Student: What is the target, and where does the binder meet it?

Tutor: It is a HicA-related toxin-antitoxin protein from Hyphomicrobiales. The binder, a nanobody, sits against a loop and a neighbouring helix. All structures and outcomes here are a model's predictions, plausible but untested by experiment.

Student: Here are the sequences, numbered sequentially rather than by an antibody scheme.

Target: MPLPGEDAGAPVPMSSKRLEKMRTNPRNDWTIEDIVKVCRDLGMNCHRPSSGSHYTVSSGFLVGALTVPYKRPIKPVYIRQLVSLADAHVRASSGGAGE

Starting binder: DVQLVESGGGLVQAGGSLRVSCAASGRISSDYIMGWFRQAPGKEREFVAAISLGLGLTYYADSVKGRFTISRDSAKNTVYLQMNSLKPEDTAVYYCAAFKGNFISKSGRADRYDYWGQGTQVTVSS

Modelled complex:
């Protein structure tokens, strides 16, 4: 919530062409690098633990996180979950300012 | 379409407990968020708690943390709000709400919820 005198620009539309391709074709040969790029584009957190075979994807606006195995190709269930998280993230970030 | 019916409201003394229920029917599935809002006379409707039906995630307003517990009976498409250590300030009409999604927004905004029940009155006497 920005206060008077703080630099609070208008919400920037967040989009990712890669996310839209994931939405339409979750069965494509998606990799963990594709997920990292989506997270960067949208401002979501994407973290690799020091050990293990998965990434954690989360949003500062939402409760919870996804655990995504990084073995290629990423199974479609995780791509659909990522799309769902990303949609919720964008919706939450665009509506949170100035309330 | 999704239909929500609340029940279990009533009168209870301060410090007491009450459980309200929300039965969901229609096109509801595991990709829904269900939650509770409340509205006291002369006040705006405020977020109380939410649960992700598919993920089991829960989130609570600060005013109810530690006192209220949201839960689900997956066999019955029913969501519960267990309200303990009730205070007169908890007096309100409690509304069940839902929308299609898998993640709960921390903002608690009512305009994010597409489906609403009719409400159930909870009155906490001192």
């Amino acid at each position: 919530m920005p206060l008077p005198g703080e630099d609070a620009g208008a919400p920037v539309p967040m989009s990712s062409k890669r996310l839209e391709k994931m939405r339409t074709n979750p069965r494509n040969d998606w990799t963990i690098e594709d997920i990292v790029k989506v997270c960067r584009d949208l401002g979501m957190n994407c973290h690799r633990p020091s050990s293990g075979s998965h990434y954690t994807v989360s949003s500062g606006f939402l409760v919870g996180a996804l655990t995504v195995p990084y073995k290629r190709p990423i199974k479609p269930v995780y791509i659909r979950q990522l799309v769902s998280l990303a949609d919720a993230h964008v919706r939450a970030s665009s509506g949170g300012a100035g309330e | 379409d999704v239909q929500l019916v609340e029940s279990g409201g009533g009168l209870v003394q301060a410090g007491g407990s009450l459980r309200v229920s929300c039965a969901a029917s229609g096109r509801i599935s595991s990709d829904y968020i269900m939650g509770w809002f409340r509205q006291a006379p002369g006040k705006e409707r405020e977020f109380v708690a939410a649960i992700s039906l598919g993920l089991g995630l829960t989130y609570y307003a600060d005013s109810v943390k530690g006192r209220f517990t949201i839960s689900r009976d997956s066999a019955k498409n029913t969501v519960y709000l267990q309200m303990n250590s009730l205070k007169p300030e908890d007096t309100a009409v409690y509304y069940c709400a839902a929308f299609k999604g898998n993640f709960i927004s921390k903002s608690g905004r009512a305009d994010r919820y597409d489906y609403w029940g009719q409400g159930t009155q909870v009155t906490v006497s001192s």

What touches what?

Tutor: The binder's CDR2 rests on target loop residues Val63 and Gly64. Its CDR3 forms backbone hydrogen bonds with that loop and reaches the target helix from Ser84 to Arg91.

Student: The first trial changes tyrosine 59 to isoleucine and lysine 106 to tryptophan. What happens?

Tutor: The modelled interface deteriorates sharply, leaving no reliable pose. In CDR2, Tyr59 had packed on target Val63. In CDR3, Lys106 had hydrogen-bonded to the backbone of target Gly60 and Phe61 and lain along the loop. Either loss could be responsible.

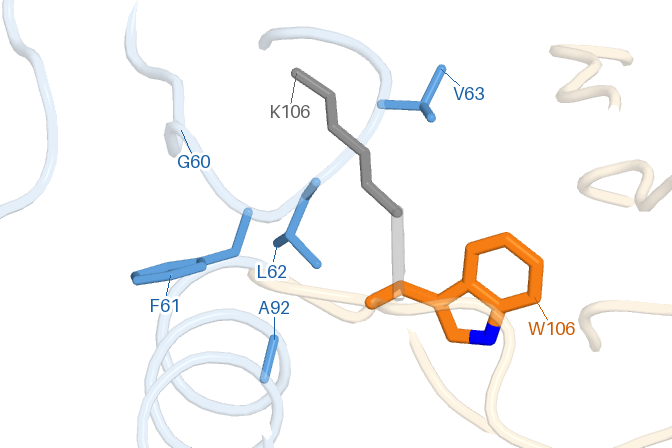
Lysine 106 to tryptophan, overlaid on the earlier pose near target Gly60 to Val63, with the old side chain gray, the new orange and the target blue. Dashes in these pictures mark polar contacts in a single prediction; a bond that most other predictions lack is treated as absent in the text.

Student: What about leucine 57 to tyrosine in CDR2, with arginine 112 to glutamate in CDR3?

Tutor: The modelled interface improves, making this the running best. Leu57 packed on target Val63 and Gly64; Tyr57 keeps Gly64 and adds a hydrogen bond to the Ala65 backbone. Arg112 hydrogen-bonded to target Arg91 but brought two positive charges together. Glu112 makes no steady contact, yet removes that likely repulsion. Both substitutions may contribute.

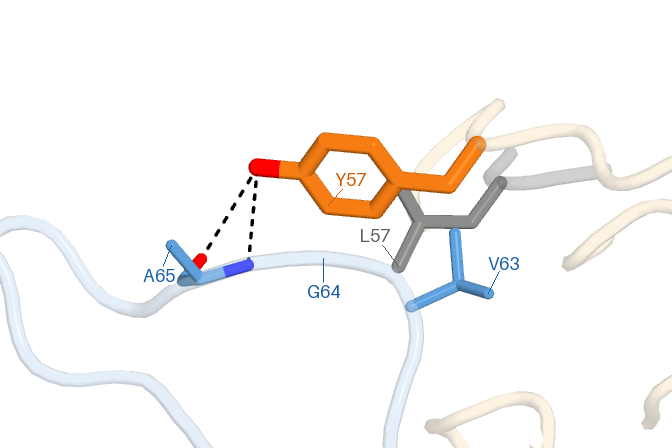
Leucine 57 to tyrosine beside target Val63, Gly64 and Ala65.

Student: And tyrosine 57 to phenylalanine, with phenylalanine 103 to tyrosine?

Tutor: The modelled interface holds about level, so the running best stays. Phe57 loses the hydrogen bond but still covers target Gly64. In CDR3, Tyr103 keeps target Leu62, Ser84 and Leu85 and adds Ala88. The rings may matter more than the hydroxyls, unless the effects cancel.

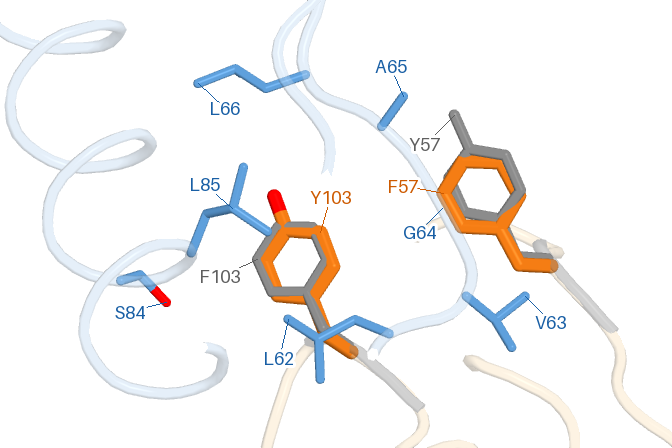
Phenylalanine 103 to tyrosine and tyrosine 57 to phenylalanine, with target Leu62, Gly64, Ser84 and Leu85.

Student: How do glycine 54 to leucine and serine 105 to phenylalanine fare?

Tutor: They improve the modelled interface and join the running best. In CDR3, Ser105 only grazed the target, whereas Phe105 packs on target Leu62, Ala88, Arg91 and Ala92, bridging loop and helix. Burying that nonpolar surface plausibly helps. Leu54, in CDR2, brushes target Gln81 where glycine had no steady contact, though neither substitution is isolated.

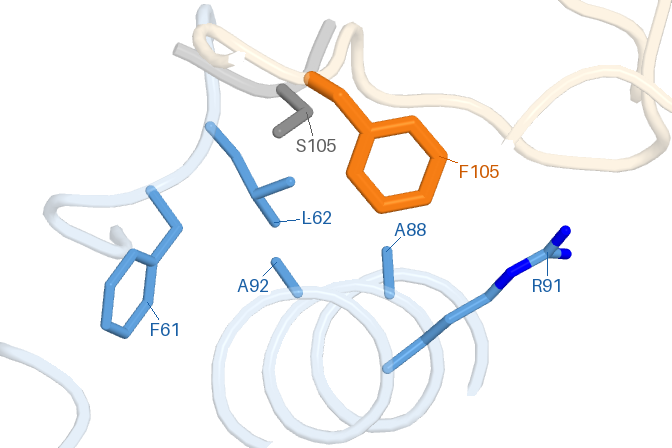
Serine 105 to phenylalanine among target Leu62, Ala88, Arg91 and Ala92.

Student: Suppose we change tyrosine 57 to valine and isoleucine 104 to methionine?

Tutor: The modelled interface deteriorates badly. Val57 gives up target Gly64 and Ala65 and hardly reaches Val63. In CDR3, Met104 keeps isoleucine's backbone bond and packing with target Val63, but binder Phe103 and Phe105 lose contacts. Valine may be too short to replace the ring.

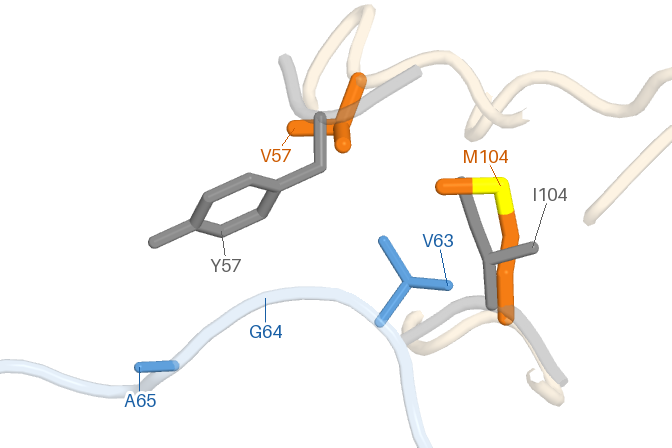
Isoleucine 104 to methionine and tyrosine 57 to valine, near target Val63 to Ala65.

Student: What of leucine 54 to valine and phenylalanine 105 to methionine?

Tutor: Here the modelled interface deteriorates. Val54 loses the faint touch on target Gln81. Met105 keeps target Ala88 and Arg91 but lets go of Leu62 and Ala92, suggesting that a flexible chain bridges the site less well than a ring.

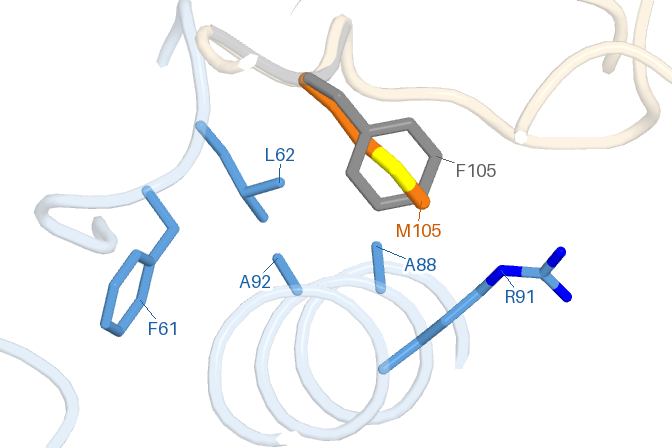
Phenylalanine 105 to methionine beside target Leu62, Ala88, Arg91 and Ala92.

Student: And tyrosine 59 to isoleucine with phenylalanine 103 to histidine?

Tutor: The modelled interface deteriorates severely, and no placement is trustworthy. Phe103 had packed on target Leu62, Gly64, Ala65 and Leu85, a nonpolar patch that smaller, more polar histidine may suit poorly. But Tyr59, which covered target Val63, is replaced too, so the cause is uncertain.

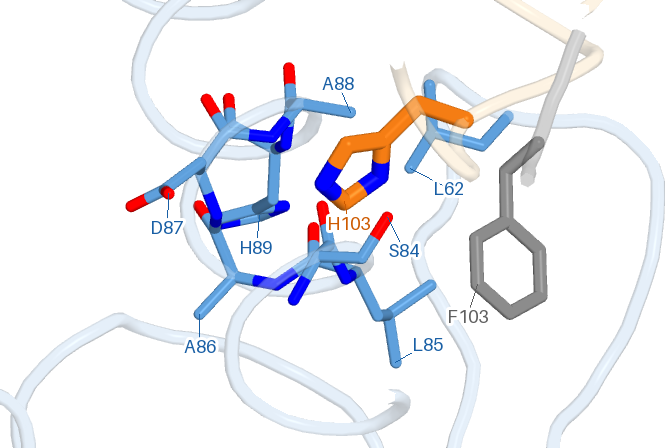
Phenylalanine 103 to histidine, overlaid on the earlier pose near target Leu62, Leu85 and Ala88.

Student: What follows from glycine 101 to proline and serine 107 to methionine, both in CDR3?

Tutor: A large deterioration of the modelled interface, with no dependable pose. Gly101 only skimmed target Ser84 and Ser107 had no steady partner, so contacts do not explain it. Proline might distort CDR3 by restricting its backbone.

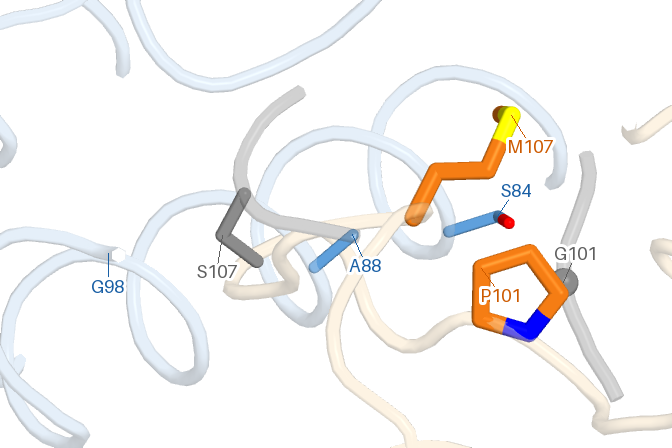
Serine 107 to methionine and glycine 101 to proline, overlaid on the earlier pose near target Ser84 and Ala88.

Student: How about isoleucine 104 to alanine and phenylalanine 105 to leucine?

Tutor: The modelled interface deteriorates greatly. Ala104 keeps the backbone bond to target Val63 but no longer packs on it, and Leu105 merely grazes the site the ring filled. Binder Glu112 and Asp114 also lose a backbone hydrogen bond and a salt bridge, respectively, to target Arg91. Backbone pairing seems to need side-chain packing alongside it.

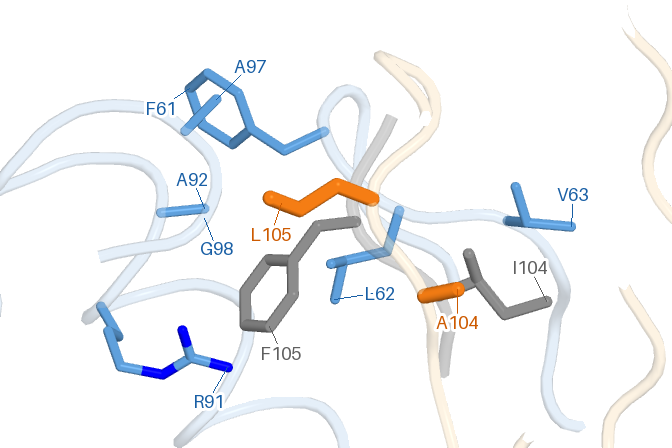
Phenylalanine 105 to leucine and isoleucine 104 to alanine, near target Leu62, Val63, Arg91 and Ala92.

Student: And tyrosine 57 to methionine with lysine 106 to glutamate?

Tutor: Deterioration of the modelled interface is steep, and the pose becomes uncertain. Methionine removes the ring from target Gly64. Lysine's amine can donate a hydrogen bond to a backbone carbonyl, probably that of target Gly60, which glutamate's carboxylate cannot do. Either could matter.

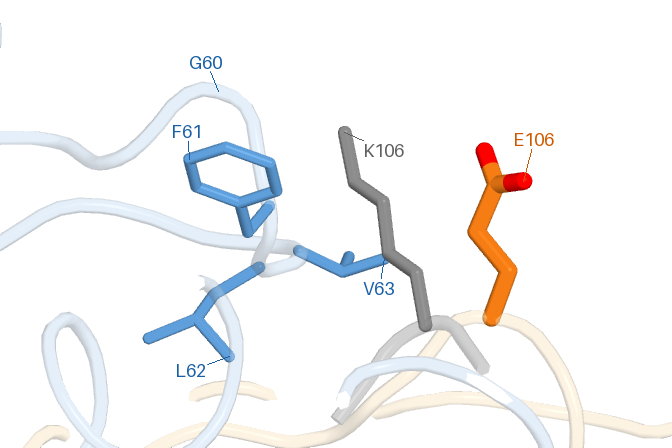
Lysine 106 to glutamate beside target Gly60 to Val63.

Student: What about threonine 58 to phenylalanine and lysine 106 to asparagine?

Tutor: The modelled interface deteriorates heavily, without a credible pose. Thr58, in CDR2, only brushed target Val63, and a bulky ring might disturb its neighbours. Asparagine can donate hydrogen bonds but may lack lysine's reach along target Gly60 to Val63.

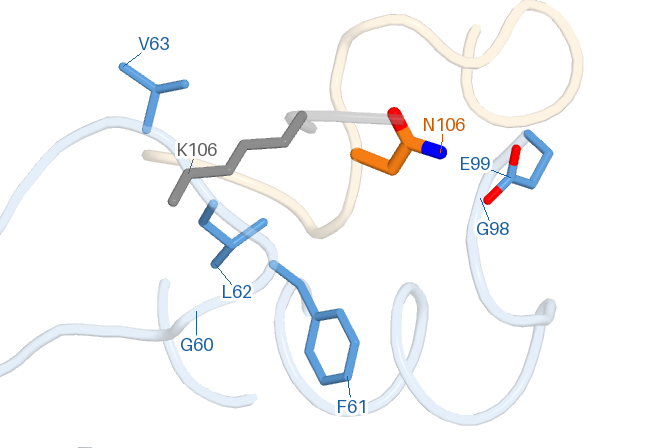
Lysine 106 to asparagine, overlaid on the earlier pose near target Gly60 to Val63.

Student: What if we change phenylalanine 103 to arginine and serine 107 to arginine?

Tutor: Then the modelled interface deteriorates drastically, and the binder has no convincing placement. Arg103 would bring a charge to where the ring met target Leu62 and Leu85, which is probably costly. Ser107 had no steady contact, so its part is unclear.

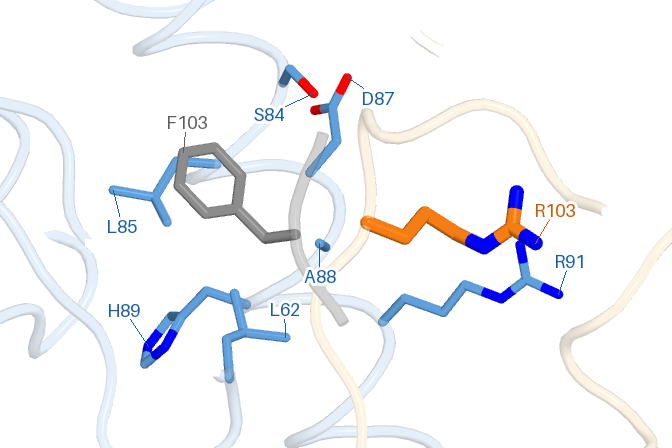
Phenylalanine 103 to arginine, overlaid on the earlier pose near target Leu62, Leu85 and Arg91.

Student: And tyrosine 57 to leucine with phenylalanine 105 to threonine?

Tutor: That pair makes the modelled interface deteriorate. Leu57 packs on target Val63 instead of Gly64 and Ala65, and binder Phe103 loses those two as well. Thr105 retains only target Leu62, apparently too small to reach the helix.

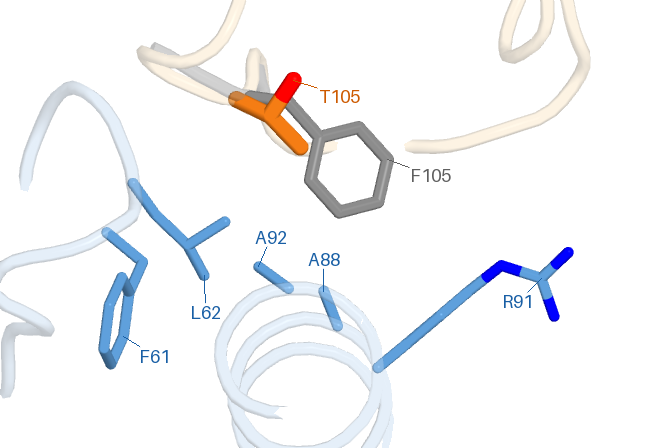
Phenylalanine 105 to threonine beside target Leu62, Ala88, Arg91 and Ala92.

Student: How do leucine 55 to glycine and phenylalanine 105 to leucine do?

Tutor: The modelled interface deteriorates. Gly55, in CDR2, loses a light contact with target Gln81, and Leu105 again only skims the site. Binder Tyr57 loses its bond to target Ala65, as do Glu112 and Asp114 theirs to target Arg91. Being nonpolar seems insufficient at 105.

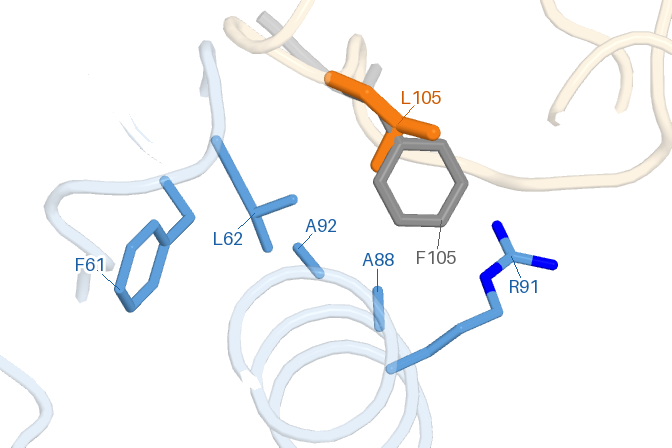
Phenylalanine 105 to leucine beside target Phe61, Leu62, Arg91 and Ala92.

Student: What about leucine 55 to phenylalanine and isoleucine 104 to lysine?

Tutor: The modelled interface deteriorates sharply, with no pose to rely on. Leu55 had only grazed target Gln81, while Ile104 had packed on target Val63. A charge beside that valine is a plausible cause, though the larger Phe55 may contribute.

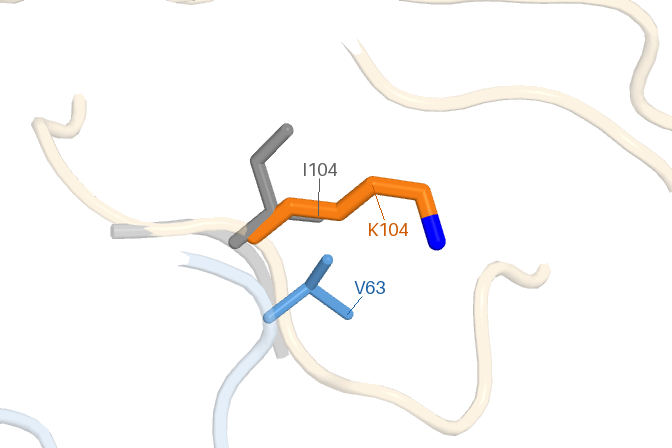
Isoleucine 104 to lysine, overlaid on the earlier pose beside target Val63.

Student: And phenylalanine 99 to glycine with asparagine 102 to leucine, both in CDR3?

Tutor: The modelled interface improves, giving a new running best. Asn102 hydrogen-bonded to target Ser84; Leu102 instead packs on Gln81 and Ser84. Position 99 has no steady target contact either way, though glycine may let CDR3 settle differently. Binder Glu112 now forms a salt bridge with target Arg91, replacing its backbone bond and Asp114's bridge, and binder Arg109 hydrogen-bonds to the Arg91 backbone. The credit cannot be divided.

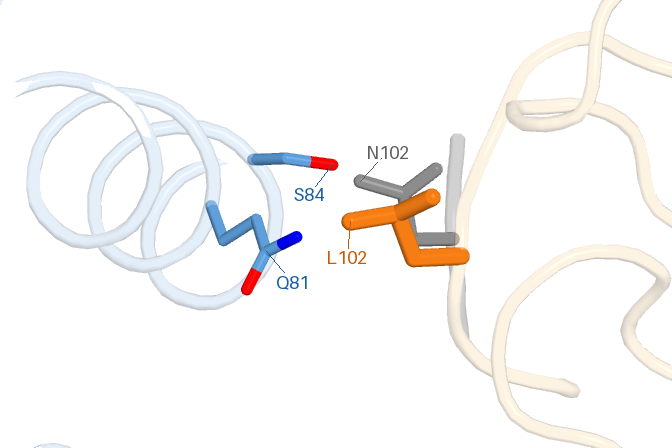
Asparagine 102 to leucine against target Gln81 and Ser84.

Student: Which design is best overall?

Tutor: That one, carrying Leu54, Tyr57, Gly99, Leu102, Phe105 and Glu112. Its interface is confidently predicted and greatly improved over the start.

Final binder: DVQLVESGGGLVQAGGSLRVSCAASGRISSDYIMGWFRQAPGKEREFVAAISLLLGYTYYADSVKGRFTISRDSAKNTVYLQMNSLKPEDTAVYYCAAGKGLFIFKSGRADEYDYWGQGTQVTVSS

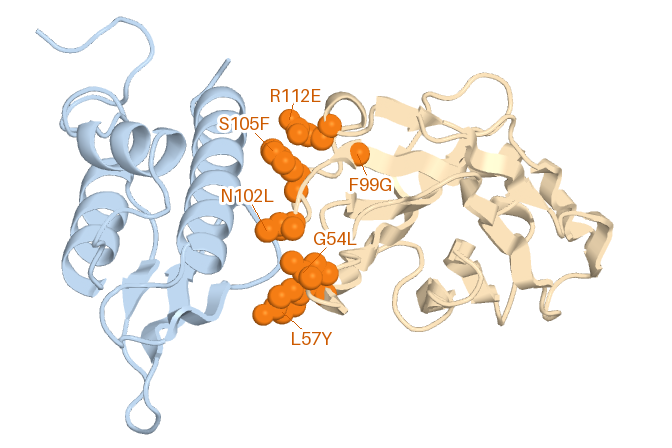
The final complex, with the target pale blue, the binder pale orange and side chains that differ from the start as orange spheres.

Student: So what does this target want from a binder?

Tutor: Every trial paired its substitutions, so each preference is an inference. The predictions favor a CDR3 that pairs with the target loop's backbone while packing against both loop and helix. That means phenylalanine, or perhaps tyrosine, at binder 103 on target Leu62 and Leu85, isoleucine at 104 on Val63, phenylalanine at 105 between Leu62 and the helix, and lysine at 106 along Gly60 to Val63. Leucine at 102 suits target Gln81 and Ser84, and glutamate at 112 complements target Arg91. In CDR2, they favor a ring at 57 over target Gly64 and keeping Tyr59 on Val63. They argue against charges at 103 or 104, smaller or nonaromatic side chains at 57 and 105, replacing Lys106, and possibly proline at 101.